# Side-chain swaps in a minibinder against a nucleotidyltransferase

The target is a nucleotidyltransferase from unclassified Eubacteriales.

Target sequence: MNSTIILNTIKKYRNNFIEYGISKIGLFGSYINDSNNEESDIDILIKFEEGKKNFDNYISIKFLLEDIFNKKVDLVDEDCIREELKYSILGSVMYV

Starting binder sequence: MSELDKKVARIVKDPKQFLRESKDWVKQYLEQHPELQEILDILENDSLSDVEKAERMFEVMVRNPNVFPDPEYWEEKGKKVVEKLRSQ

A model of the two together, with the target as the first chain:
């Protein structure tokens, strides 16, 4: 499974992500940098629409993505990126 | 099946995954919602069983409707998660 397959699959489910209040969704980390292996988590960056950031929406997206890919998904809110990682992640993320 | 029924069924299917995902969410949003520290303390307490973690976590969620709206929903979900964990 490579970054192109992951991105196209996320694109297929766009309406589900919109329903959960996602305004931006992208791939970063090992799969975008081609450093992934069979144990690598899929690193997904999201941004919620104003007023849609809540526990139910977060959990629903995480479960949906993990069901789609049958792998652990590391779901990161763009607003919660650690300061020391911010430029690295935002500079490499590939949004759908 | 209603959207609510789908969400409850998914969570009850794998309650240990739900506890794990809850910890990840709490850690990510703790700065914005300091009241979540109580849940994090529960989930990181290795002397509590999964049943005890679930019971205490849902109690905190029900009394914090600012963060977890609809306390009746979380009370019902908590009961089902706890019942599933006890059957394992």
């Amino acid at each position: 499974m490579n970054s192109t397959i992951i991105l196209n699959t996320i694109k297929k489910y766009r309406n589900n992500f919109i329903e959960y209040g996602i305004s931006k969704i992208g791939l970063f980390g090992s799969y975008i940098n081609d450093s992934n292996n069979e144990e690598s988590d899929i690193d997904i960056l999201i941004k919620f629409e104003e007023g849609k950031k809540n526990f139910d929406n977060y959990i629903s997206i995480k479960f949906l993505l993990e069901d789609i890919f049958n792998k652990k998904v590391d779901l990161v809110d763009e607003d919660c990126i650690r300061e020391e990682l911010k430029y690295s992640i935002l500079g490499s993320v590939m949004y759908v | 099946m209603s959207e609510l029924d789908k969400k409850v069924a998914r969570i009850v299917k794998d309650p240990k995954q739900f506890l794990r995902e809850s910890k990840d969410w709490v850690k990510q949003y703790l700065e914005q919602h300091p009241e979540l520290q109580e849940i994090l303390d529960i989930l990181e307490n290795d002397s509590l069983s999964d049943v005890e973690k679930a019971e205490r976590m849902f109690e905190v969620m029900v009394r914090n409707p600012n963060v977890f709206p609809d306390p009746e929903y979380w009370e019902e979900k908590g009961k089902k998660v706890v019942e599933k964990l006890r059957s394992q």

Every structure and every effect on binding described here comes from computation, not measurement.

## Y29→H

Y29→H is computed to be unfavorable. In the starting binder, which serves as the initial template, Y29 lies against target K53, Y58, D77 and C80 and hydrogen-bonds to D77. The histidine design cannot be placed reliably on the target. The shorter ring may be unable to span the same surface and reach the aspartate.

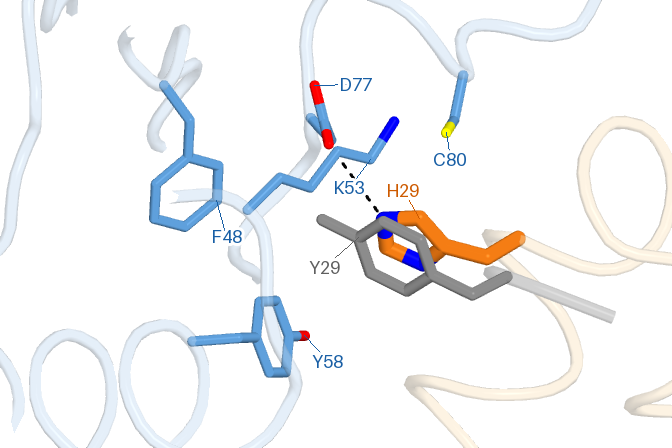
Y29→H beside target K53, Y58, D77 and C80, with the old side chain gray, the new one orange and target residues blue. In every panel, a dashed line is a polar contact in that particular model; the discussion ignores those that don't recur across predictions.

## S22→D

The computed effect of S22→D is unfavorable. Binder S22, in helix 2, sits against the ring of target F55, and with aspartate the binding mode becomes uncertain. A likely cause is the cost of stripping water from a carboxylate next to a nonpolar surface.

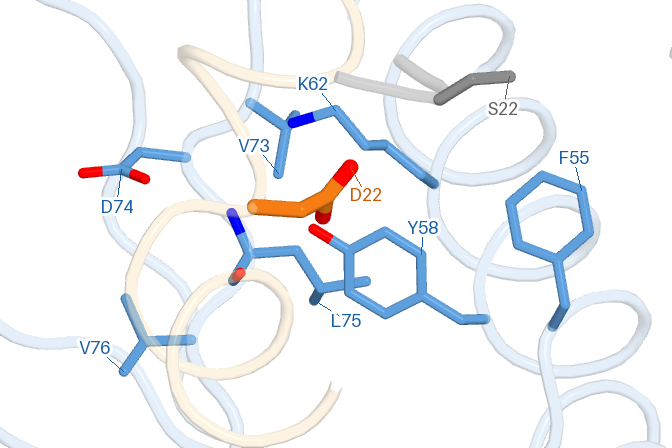
S22→D, laid onto the earlier design's pose, with target F55, Y58 and K62.

## F18→I/Q28→T

Together, F18→I/Q28→T are computed to be unfavorable. Binder F18 touches target F55, while binder Q28 hydrogen-bonds to target Y58 and the backbone of L75 and D77, and rests on V76 and C80. Both replacements are shorter and β-branched, so either might leave a gap, but no dependable complex emerges to show which.

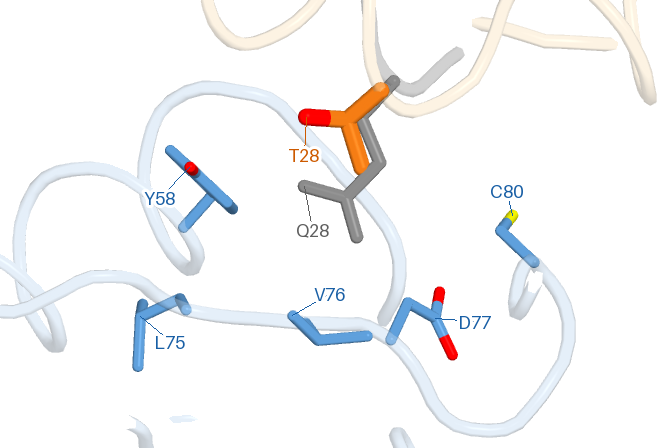
Q28→T with target Y58, L75, V76, D77 and C80.

## Q28→Y/Q32→R

Q28→Y/Q32→R gives a design computed to be unfavorable. It gives up the hydrogen-bonding amide of binder Q28 and puts a positive charge at position 32, which only grazes target K53, D79 and C80. A rigid ring might crowd the first site, or arginine might repel K53. The placement is too uncertain to tell.

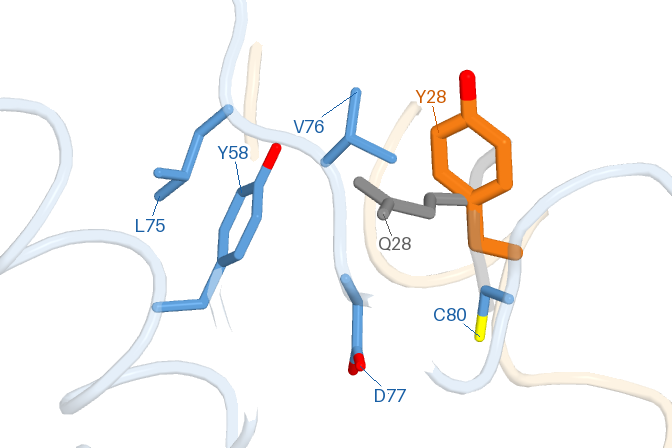
Q28→Y with target Y58, L75, V76, D77 and C80.

## E21→W/Y29→K

E21→W/Y29→K is computed to be favorable and becomes the template. Binder E21 lies against target K62 and F63, forming a salt bridge with K62 but sitting near the like charge of E66. Tryptophan covers I59, K62, F63 and E66, and hydrogen-bonds to E66. Binder K29 keeps contact with target C80 and forms a salt bridge with D77, though it approaches the positive K53. This design alone cannot apportion the gain.

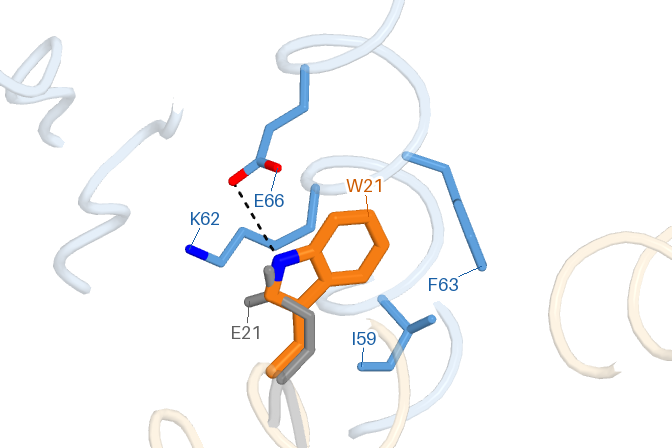
E21→W with target I59, K62, F63 and E66.

## W21→E

The reversal W21→E is computed to be strongly unfavorable. Without the indole over target I59, K62, F63 and E66, the binder finds no well-defined position. Since binder K29 is still present, the previous gain depends on tryptophan. This patch apparently values a broad ring above a salt bridge made next to another acid.

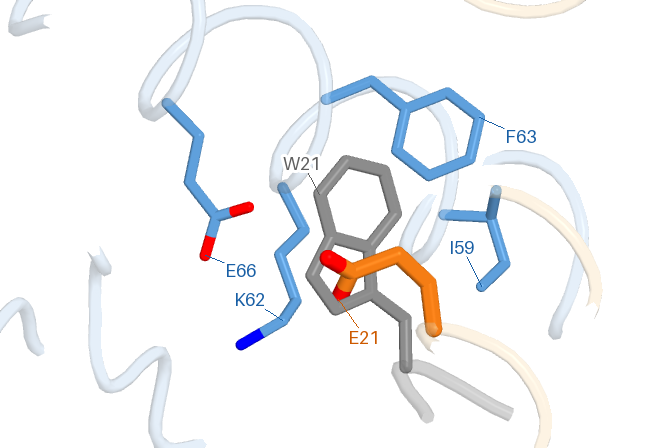
W21→E with target I59, K62, F63 and E66.

## F18→Y

F18→Y is computed to be unfavorable. In the template, binder F18 nestles against target F55 and I59, whereas the tyrosine design yields no trustworthy arrangement. The only addition is a hydroxyl, which may find neither room nor a partner among these hydrophobic neighbors.

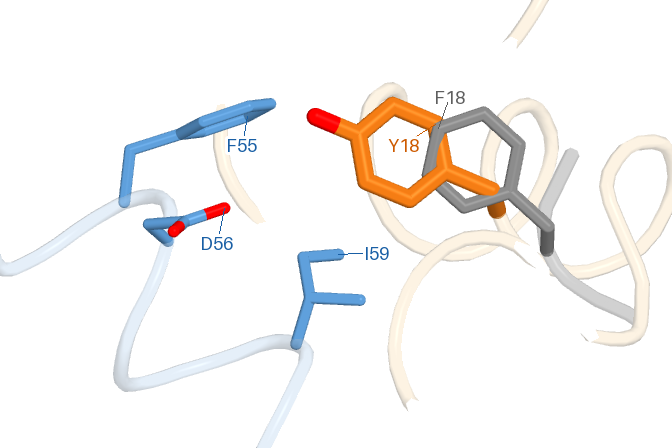
F18→Y with target F55, D56 and I59.

## I11→T

For I11→T, the computed result is unfavorable. Binder I11, in helix 1, only brushes target F63 in the template, yet threonine leaves the complex poorly defined. So light a contact hardly explains the loss; isoleucine may also support the binder's own fold.

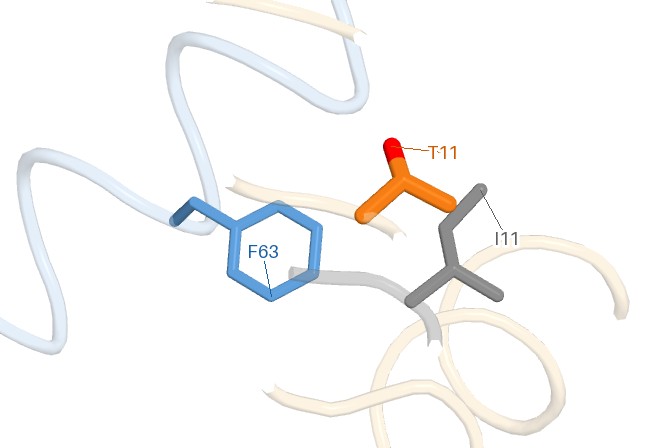
I11→T with target F63.

## Q17→K/K29→Y

Q17→K/K29→Y is computed to be favorable, and both swaps enter the template. Binder Q17 has only marginal contact with target E66, while lysine lies against F63, presumably through its methylene chain. The restored Y29 exchanges a salt bridge with target D77 for a hydrogen bond, removes the like-charge pairing with K53, and rests against K53, D77 and C80. Binder W21 loses touch with target I59. Either swap could account for the improvement.

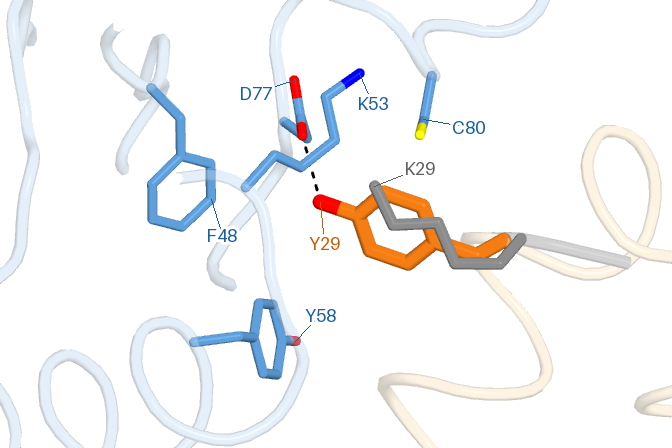
K29→Y with target K53, Y58, D77 and C80.

## K17→W/W21→F

The pair K17→W/W21→F is computed to be unfavorable. Binder W17 covers target K62 as well as F63, while F21 moves away from F63 and E66 toward F55, Y58 and I59, still touching K62. Binder K7 gains contacts with target S60 and F63, but binder S22 leaves target F55, and the salt bridge from binder D24 to target K62 breaks. The two rings may compete for one patch and disturb the seating of helix 2.

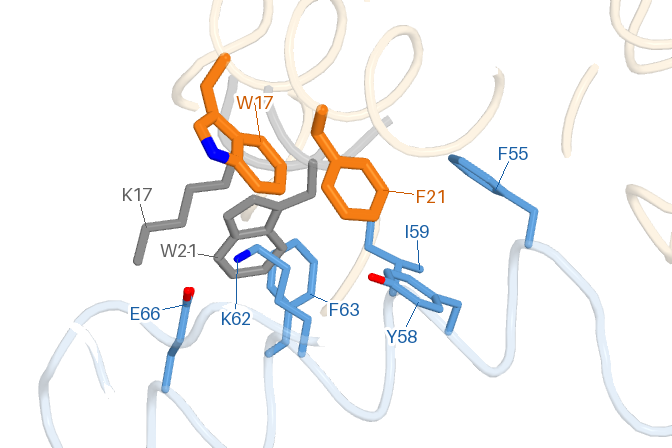
K17→W/W21→F with target F55, Y58, I59, K62, F63 and E66.

## Q28→M

Q28→M is computed to be favorable and is carried forward. Binder Q28 hydrogen-bonds to the target backbone at L75 and D77 and touches V76 and C80. Methionine forfeits those bonds but fits against Y58, V76, D77 and C80. The gain comes despite loss of the salt bridge between binder D24 and target K62, suggesting that a flexible, unbranched, nonpolar chain suits this recess.

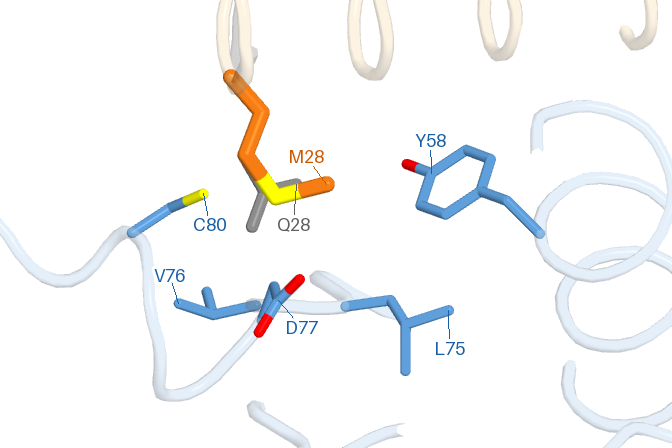
Q28→M with target Y58, L75, V76, D77 and C80.

## K7→R

Although conservative, K7→R is computed to be unfavorable. Either side chain reaches from binder helix 1 to target D56 and forms a salt bridge. Binder E3 now comes near the like charge of target E19, which may contribute, but the contacts at position 7 do not explain the result.

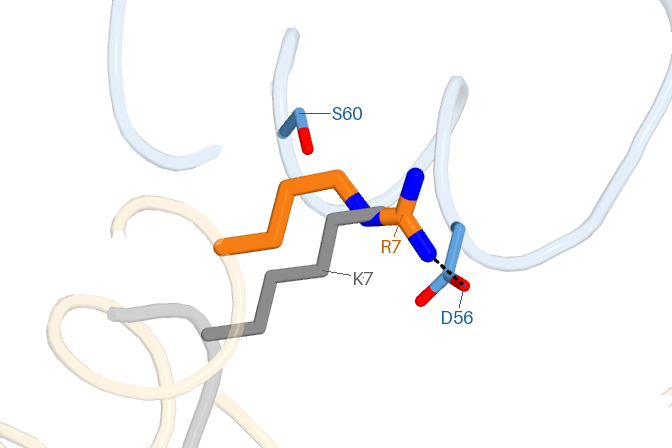
K7→R with target D56 and S60.

## W25→L

W25→L is computed to be strongly unfavorable. Like binder W25, leucine touches target F55 and Y58, so the partners are unchanged. The difference probably lies in the extent of contact, since a small branched chain offers two aromatic rings much less surface than an indole does.

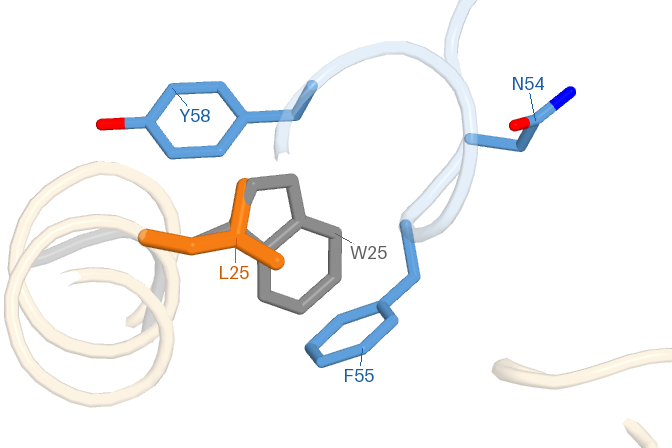
W25→L with target N54, F55 and Y58.

## W21→F

On its own, W21→F is computed to be strongly favorable, and the template adopts it. Phenylalanine keeps contact with target K62, F63 and E66 but lacks the indole's hydrogen bond to E66. Binder R10 gains a salt bridge with target D67, and binder K17 and F18 settle against target F63. The smaller ring seems to let its neighbors close in. This casts suspicion on W17 in the earlier double swap, although the template has also acquired M28 since then.

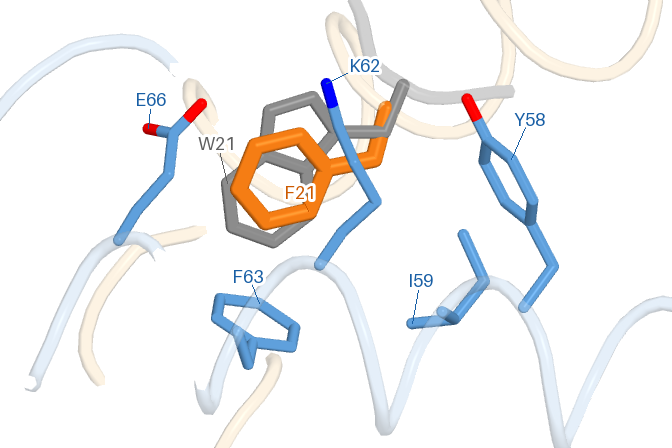
W21→F with target Y58, I59, K62, F63 and E66.

## F21→W/W25→T

The computed outcome of F21→W/W25→T is strongly unfavorable. Binder position 21 still meets target K62, F63 and E66, and position 25 still meets F55 and Y58. However, the salt bridges from binder R10 to target D67 and from binder R20 to target E66 disappear. Both swaps probably cost something, as one undoes the preceding gain and the other shrinks the side chain at 25.

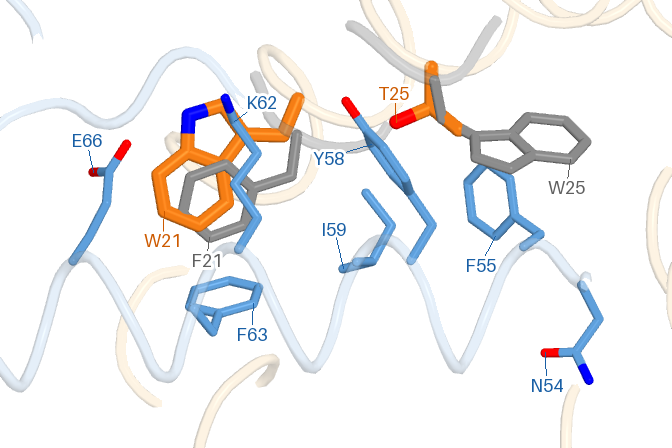
F21→W/W25→T with target F55, Y58, K62, F63 and E66.

## W25→E

W25→E is computed to be strongly unfavorable. Glutamate remains against target F55 and Y58, presenting a charge where the template has a wide aromatic face. Binder K7 also draws back from target D56, and binder R20 from target K72. Since nonpolar leucine also fares poorly here, lost surface is the likely common cause, with the charge a possible added burden.

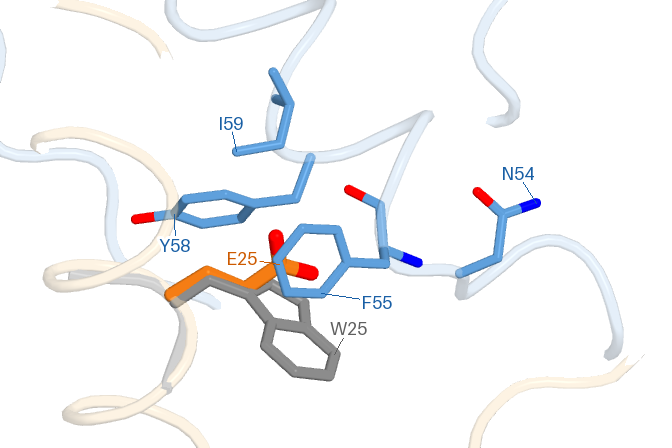
W25→E with target N54, F55, Y58 and I59.

## D14→F

The loop swap D14→F is computed to be strongly unfavorable. Binder D14 only skims target F63, and phenylalanine finds no consistent partner. The binder shifts, losing the R10 salt bridge to target D67 and the contacts of F18 with target F63 and R20 with target K72. Aspartate may help shape the turn between helices 1 and 2, a role phenylalanine would fill poorly.

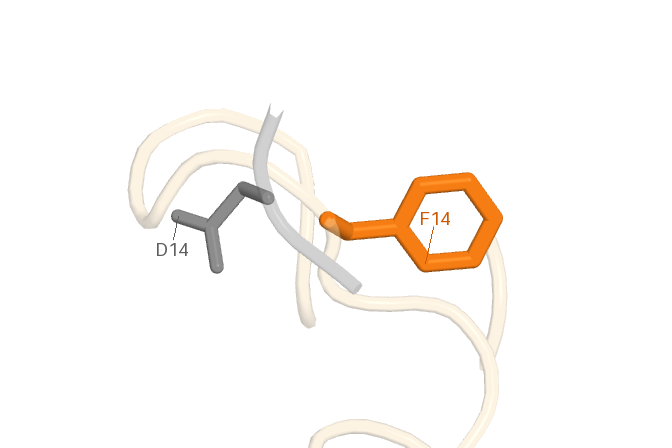
D14→F with the old binder laid onto the new pose, and no target residue near enough to be drawn.

## What the target asks of a binder

The best design is the template established by the single swap W21→F. It differs from the start by Q17→K/E21→F/Q28→M, is computed to be much more favorable, and has a confidently modelled interface.

Final binder sequence: MSELDKKVARIVKDPKKFLRFSKDWVKMYLEQHPELQEILDILENDSLSDVEKAERMFEVMVRNPNVFPDPEYWEEKGKKVVEKLRSQ

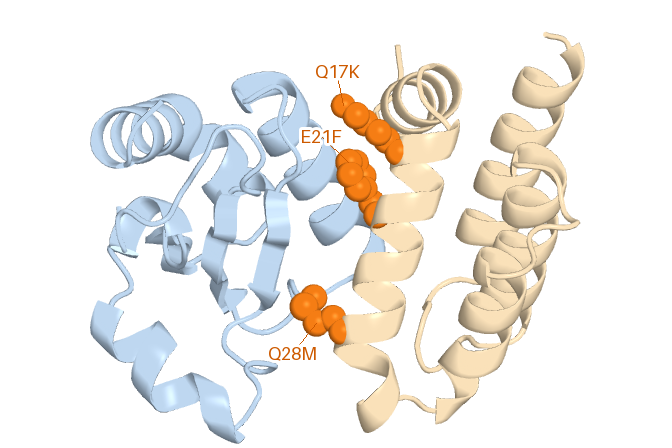
The whole final complex, with the target pale blue, the binder pale orange and side chains that differ from the start as orange spheres.

The predictions favor a binder whose helix 2 covers the target's exposed F55, Y58, I59 and F63. They prefer tryptophan at binder position 25, phenylalanine at 18 and 21, and a small, uncharged residue at 22. Binder M61, F68 and W74 complete the enclosure of target F55, though they are untested. Toward target V76, D77 and C80, flexible methionine is preferred at 28. Tyrosine at 29 and lysine at 17 are favored as a pair.

Salt bridges line the edge of the modelled interface: binder K7 and K77 with target D56, R10 with D67, R20 with E66, and D24 with K62. In the binder, the predictions argue against acids at 21, 22 or 25, a smaller side chain at 25, a hydroxyl at 18, histidine at 29, arginine at 7, and large rings at both 17 and 21. They also favor keeping I11 and D14, which appear to matter despite scant contact with the target.